Scientist: The target is a STAS domain-containing protein from Leptospira.

Target sequence: MNPIQRYERFEIKRNRQSTEVTPLISSFDEVTLDELKSVLALLFYQSNLHVKINLHEIKVLPLPAAMKLISFAFDLRLKNRTLVISGASVSLKKLIQFYRMDKVILVLS

Starting minibinder: MSRAGLFLLRILRDKARRGLPGVLDFIQFNKENGATAEEIVSHLRDGMRALRVDPDDVAEVARAVREAMADDSPENVRKLAEAAQRLLRNN

Structure prediction before any mutation:
């Protein structure tokens, strides 16, 4: 088992049934989006666990980030894994509904 | 990646069924959330290519999105609505 790697802009915590990633920033700039790509690849290839993303720090989810999460959710579903979103604000849930992310991502209240 | 583009394309087409208000809502929502025209066009192209949409129709939708994102006048919104509705009839 590889040790859990801490990214500068993300915290990764492994639980029994899932791995939880928490962005430590409130918005996604270009560098953060590059880190997100690496984090999602890590979570996909180093585990068969479900993935939870805790968005409690996020104020804005830009289109490139939303599209990456949708693509990741589809990839997980091919492996019988689920992407879960927790901690989203009311305004962020409206964005999630607008992009229909809840059709492929389990969004907790 | 093409599945995310299909998602965005379907959203645009569903909004276009509501006519001009739906398309205006699509444009304004993306602007409020900081999307650029090129980000939207890139994903929509992926979705349209996955459905094997005629390249001329792809170009028309891309142009109409760019115009409406730059200026959401009734004319530009109407052009985008018409381009999106043609996709419904052809697919």
């Amino acid at each position: 088992m590889n040790p859990i790697q801490r990214y500068e802009r993300f915290e990764i915590k492994r639980n029994r049934q899932s791995t939880e990633v928490t962005p430590l920033i409130s918005s996604f700039d270009e560098v953060t989006l590059d880190e997100l790509k690496s984090v999602l690849a890590l979570l996909f290839y180093q585990s068969n666990l479900h993935v939870k993303i805790n968005l409690h720090e996020i104020k804005v989810l830009p289109l490139p980030a939303a599209m990456k999460l949708i693509s990741f959710a589809f990839d997980l579903r091919l492996k019988n894994r689920t992407l879960v979103i927790s901690g989203a604000s009311v305004s962020l849930k409206k964005l999630i509904q607008f992009y229909r992310m809840d059709k492929v991502i389990l969004v907790l209240s | 990646m093409s599945r995310a583009g299909l998602f965005l394309l379907r959203i645009l087409r569903d909004k276009a069924r509501r006519g001009l208000p739906g398309v205006l809502d699509f444009i304004q929502f993306n602007k409020e959330n900081g999307a650029t025209a090129e980000e939207i066009v890139s994903h929509l192209r992926d979705g349209m290519r996955a459905l094997r949409v005629d390249p001329d129709d792809v170009a028309e939708v891309a142009r109409a999105v760019r115009e409406a994102m730059a200026d959401d006048s009734p004319e530009n919104v109407r052009k985008l609505a018409e381009a999106a509705q043609r996709l419904l009839r052809n697919n």

Colleague: Every structure and binding outcome here is predicted rather than measured.

Scientist: How does the binder fare with Glu39Leu?

Colleague: It comes out behind in the prediction. Glu39, on helix 3, rests against target Pro64, whereas the leucine candidate has no reliable placement, leaving the cause unclear.

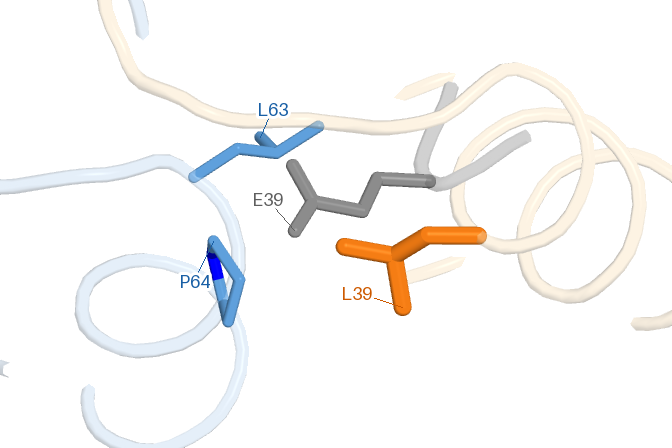
Glu39Leu, with the old side chain gray, the new one orange, and target Leu63 and Pro64 blue. These views use one predicted model apiece and draw its polar contacts as dashes; the discussion ignores those that don't recur across predictions.

Scientist: And its neighbor, Ile40Ala?

Colleague: The calculation disfavors it. Ile40 only grazes target Leu63, yet alanine leaves the binding mode uncertain. The larger side chain may support the binder's own fold.

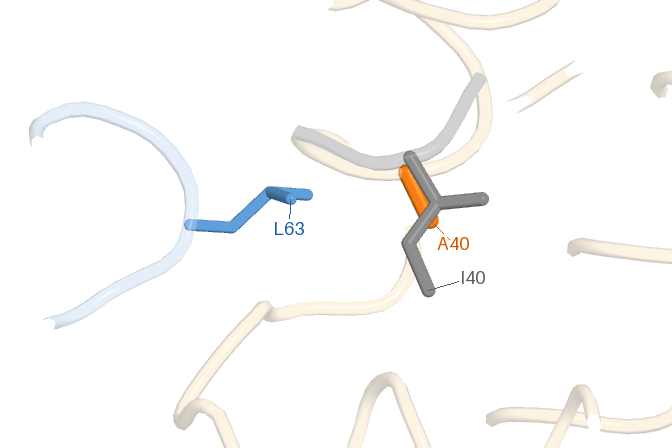
Ile40Ala, overlaid on the earlier pose near target Leu63.

Scientist: What about Met1Ser?

Colleague: It comes out ahead in the prediction and becomes the best design so far. The methionine, in the binder's opening loop, has no consistent partner, while serine hydrogen-bonds to target Ser71, which plausibly explains the gain.

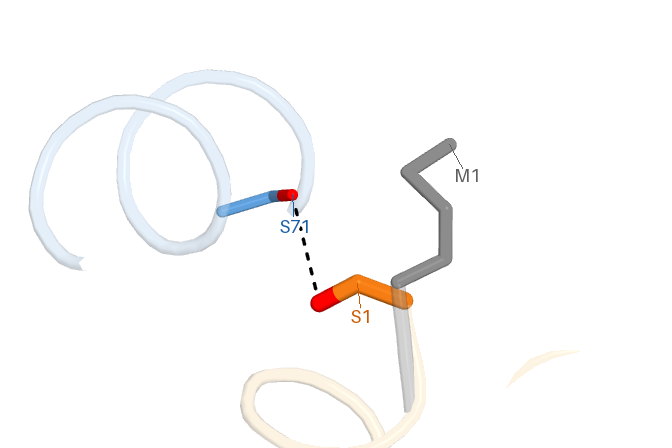
Met1Ser beside target Ser71.

Scientist: What does adding Ala4Arg + Phe29Ile do?

Colleague: That candidate is predicted to bind much more weakly. Ala4 on helix 1 sits against target Met67, and Phe29 on helix 2 against target Leu95, Phe98 and Tyr99. No dependable complex emerges afterward. Arginine could crowd a close fit, or isoleucine could cover less than the ring, but their effects cannot be separated.

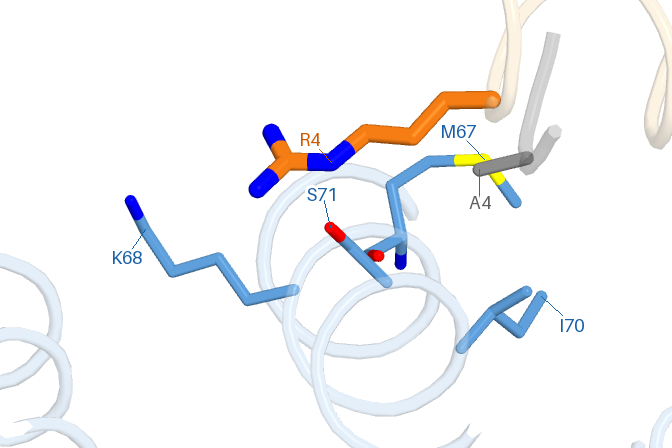
Ala4Arg with target Met67, Lys68, Ile70 and Ser71.

Scientist: Suppose the substitution is Phe29Trp.

Colleague: It is strongly disfavored by the calculation, with no convincing docking. Tryptophan is still aromatic, so its larger ring may simply not fit where phenylalanine meets target Leu95, Phe98 and Tyr99.

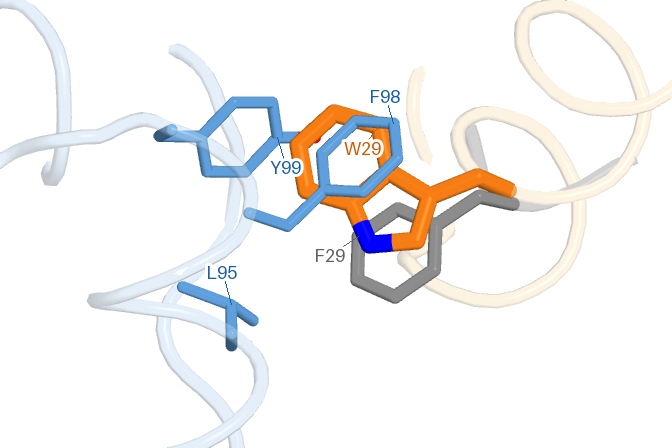
Phe29Trp, overlaid on the earlier pose with target Leu95, Phe98 and Tyr99.

Scientist: How about Phe7Val?

Colleague: It is predicted to bind much more tightly, and joins Ser1 in the best design so far. Phe7, on helix 1, touches target Ile70, Phe74, Arg100 and Val104; valine keeps only Ile70 and Phe74. A compact hydrophobic group may let the helix seat better, so touching more residues need not mean a better fit.

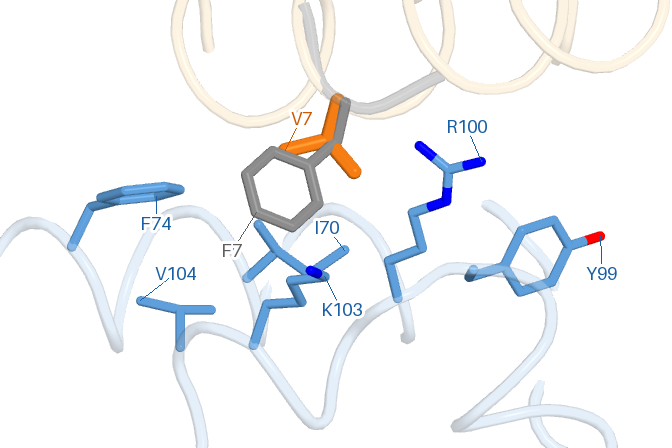
Phe7Val among target Ile70, Phe74, Tyr99, Arg100, Lys103 and Val104.

Scientist: And Leu8Arg + Ala35Leu?

Colleague: The pair falls far behind in the prediction. Leu8 on helix 1 contacts target Tyr99, and loop residue Ala35 contacts target Leu63, but the new candidate cannot be placed reliably. Burying a charge or overfilling the space beside the loop could be responsible.

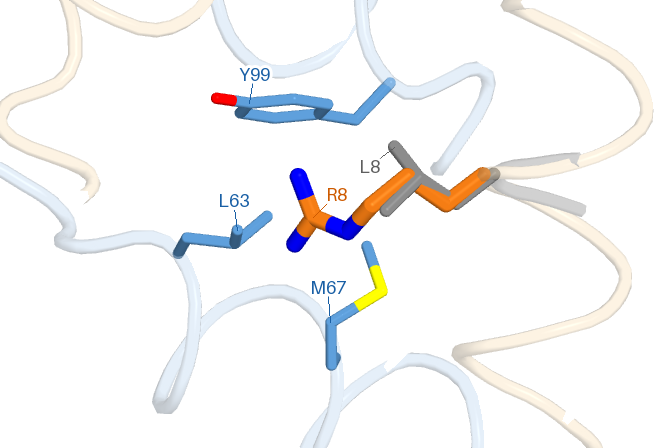
Leu8Arg, overlaid on the earlier pose with target Leu63, Met67 and Tyr99.

Scientist: What happens with Glu39Val + His43Met on helix 3?

Colleague: The calculation strongly disfavors it. Val39 keeps target Pro64 and adds Leu63, while Met43 meets target Leu63 and Met67 as histidine does. Elsewhere, binder Ala4, Val7 and Ile40 lose contact with target Ile70, Phe74 and Leu63, respectively. This suggests that the new side chains shift the binder at the expense of its wider fit.

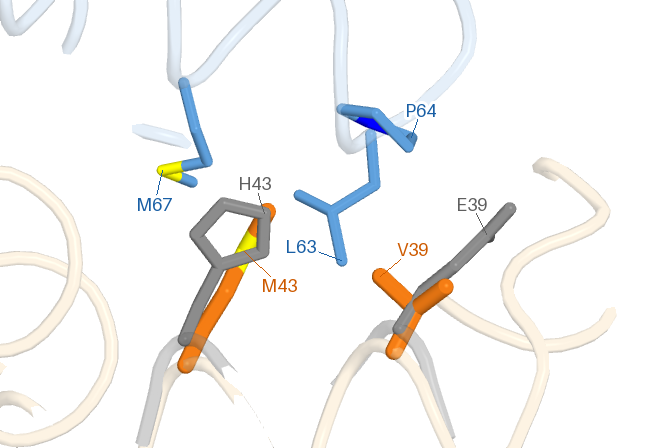
Glu39Val + His43Met against target Leu63, Pro64 and Met67.

Scientist: And Leu8Met?

Colleague: Predicted binding is much weaker. Methionine retains target Tyr99 and reaches Leu63, and binder Val7 picks up target Arg100. However, binder Ala4, Phe26 and Ile40 lose target Ile70, Phe98 and Leu63, respectively. Shape seems to matter here, beyond being hydrophobic.

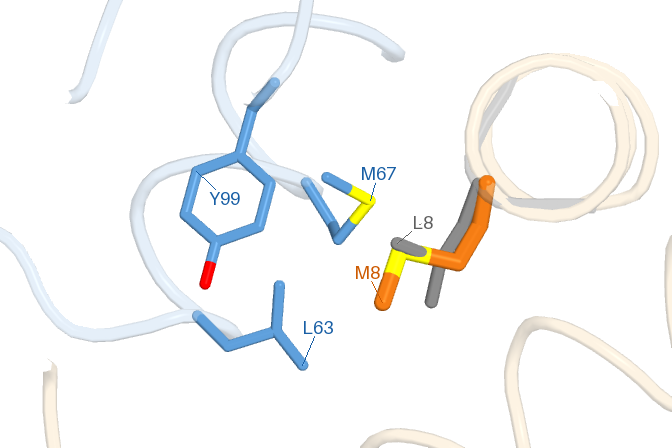
Leu8Met with target Leu63, Met67 and Tyr99.

Scientist: Where does Arg3Phe + Phe29Trp land?

Colleague: Far behind in the prediction. Arg3 on helix 1 lies against target Phe74, and Phe29 against the target patch around Phe98; the substituted binder has no trustworthy pose. Phe29Trp is already strongly disfavored alone, so this says little about Arg3Phe.

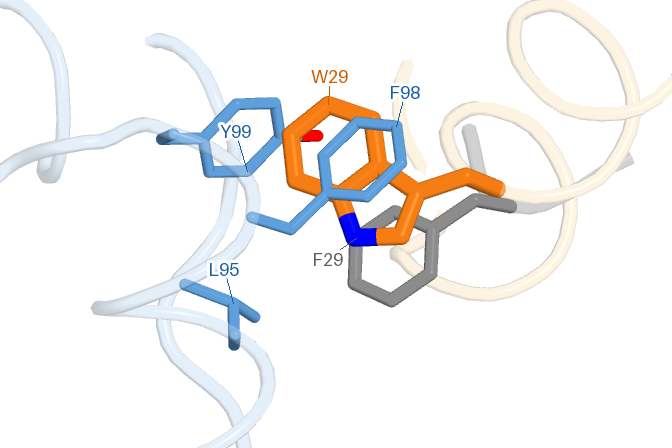
Phe29Trp from this pair, overlaid on the earlier pose with target Leu95, Phe98 and Tyr99.

Scientist: What about Ser1Asp + Leu87Ala?

Colleague: The calculation favors it, and both enter the best design so far. Asp1 keeps the hydrogen bond to target Ser71 and also nestles against it, despite the like charge of target Asp75 nearby. Position 87, on helix 5, has no consistent target contact before or after. The visible change is at Asp1, but either substitution could supply the gain.

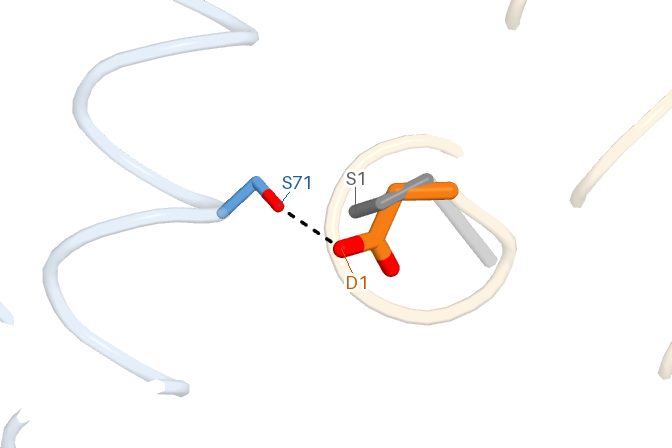
Ser1Asp beside target Ser71.

Scientist: How does Arg10Glu do?

Colleague: It comes out about level in the prediction, so Arg10 stays. That helix 1 arginine merely brushes target Arg100, while glutamate forms salt bridges with target Arg100 and Lys103. Binder Asn33 also gains hydrogen bonds to target Tyr99 and the Leu61 backbone. These polar pairings may only repay the cost of displacing water.

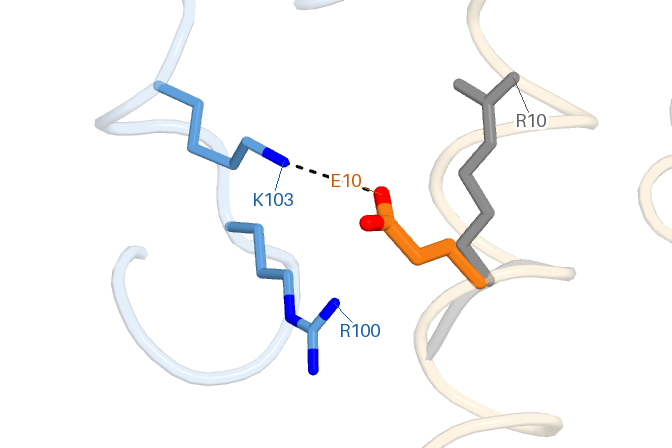
Arg10Glu with target Arg100 and Lys103.

Scientist: And His43Ile?

Colleague: Predicted binding is essentially unchanged, and His43 stays. Both side chains contact target Leu63 and Met67, suggesting that either covers this patch adequately. The same Asn33 hydrogen bonds appear, and binder Asp1 is no longer close to target Asp75, without a net benefit.

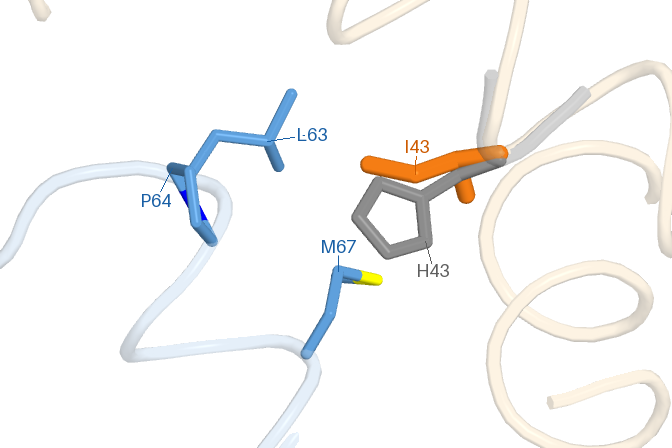
His43Ile against target Leu63, Pro64 and Met67.

Scientist: What does Ile11Trp + Ile40Tyr give?

Colleague: A candidate heavily disfavored by the calculation. Ile11 on helix 1 lies against target Tyr99 and Arg100, and Ile40 skims target Leu63. With both enlarged, the binder's position is unresolved. Either ring might crowd the interface or disturb the fold.

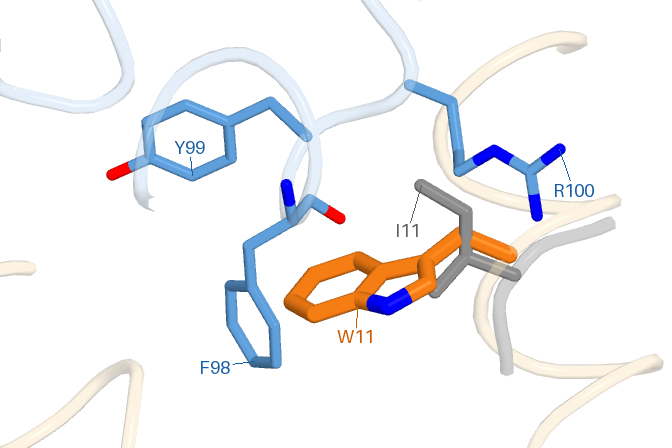
Ile11Trp with target Phe98, Tyr99 and Arg100.

Scientist: And Arg10Lys + Glu39Asn?

Colleague: It roughly ties in the prediction and is not carried forward. Lysine grazes target Arg100 as arginine does, asparagine preserves the contact with target Pro64, and binder Leu8 gains target Leu63. Position 39 apparently does not need a negative charge.

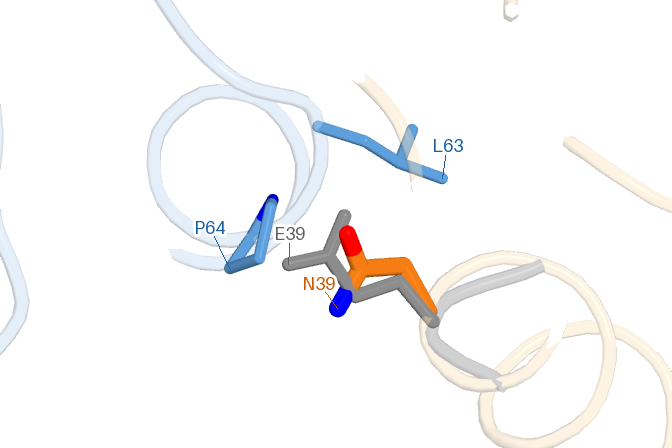
Glu39Asn near target Leu63 and Pro64.

Scientist: How about Ile11Val?

Colleague: The calculation has no clear preference, so Ile11 stays. Valine maintains the contacts with target Tyr99 and Arg100, suggesting that isoleucine's extra carbon contributes little.

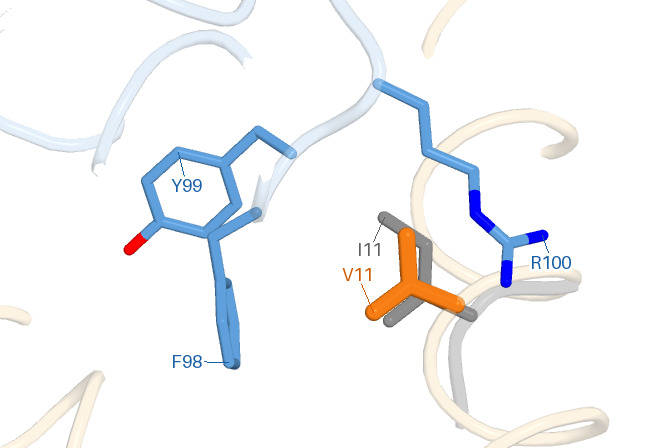
Ile11Val with target Phe98, Tyr99 and Arg100.

Scientist: What happens with Lys15Leu + Phe26Ile?

Colleague: It is predicted to bind far more weakly. Lys15 on helix 1 and Phe26 on helix 2 both lean on target Phe98, and replacing them leaves no well-defined complex. Branched side chains may fit that ring poorly, though neither substitution can be blamed individually.

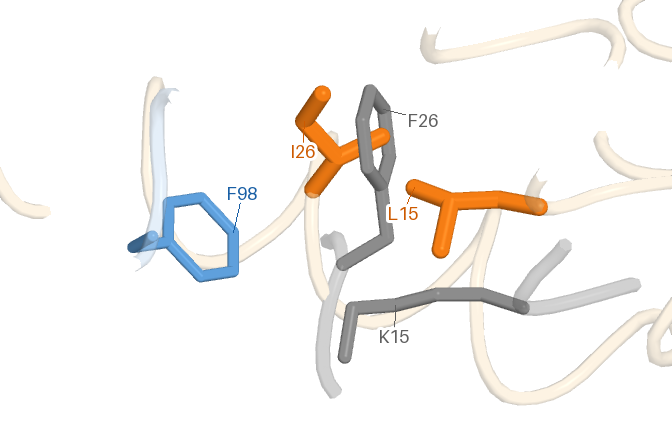
Lys15Leu + Phe26Ile around target Phe98.

Scientist: Which design is best overall?

Colleague: The one carrying Met1Asp + Phe7Val + Leu87Ala. It comes out far ahead of the start in the prediction, with a confidently modelled interface.

Its sequence: DSRAGLVLLRILRDKARRGLPGVLDFIQFNKENGATAEEIVSHLRDGMRALRVDPDDVAEVARAVREAMADDSPENVRKLAEAAQRALRNN

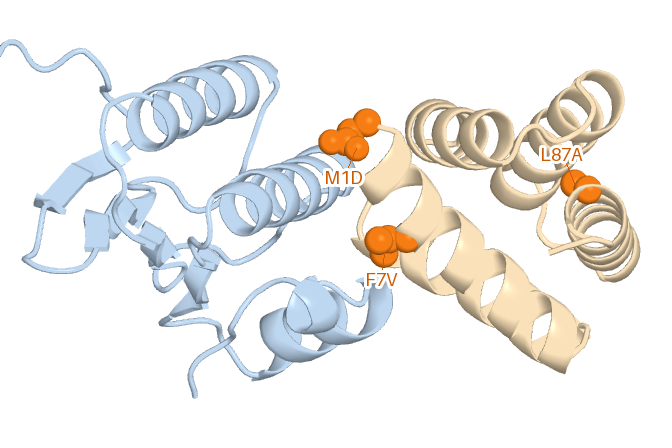
The final complex, with the target pale blue, the binder pale orange and side chains differing from the start as orange spheres.

Scientist: So what does this target want from a binder?

Colleague: The predictions favor closely fitted hydrophobic contacts with polar edges. On helix 1, that means small Ala4 against target Met67 and Ile70, and compact Val7, the clearest single gain, against target Ile70 and Phe74. The target's Leu95, Phe98 and Tyr99 patch is covered by binder Phe29, helped by Leu8, Lys15, Phe26 and isoleucine or valine at 11. Target Leu63, Pro64 and Met67 are met by Ala35, a polar glutamate or asparagine at 39, and histidine or isoleucine at 43.

Around these, the predictions favor a hydrogen-bonding residue at position 1 for target Ser71. The best model also has salt bridges from binder Arg3 and Asp14 to target Asp75 and Arg100, respectively, and a hydrogen bond from binder Asn30 to target Tyr99, though no candidate isolates their value.

The calculation argues against phenylalanine at 7, methionine at 8, tryptophan at 29, leucine at 39 and alanine at 40. Extra contacts alone do not ensure tighter predicted binding, especially when existing ones are lost elsewhere.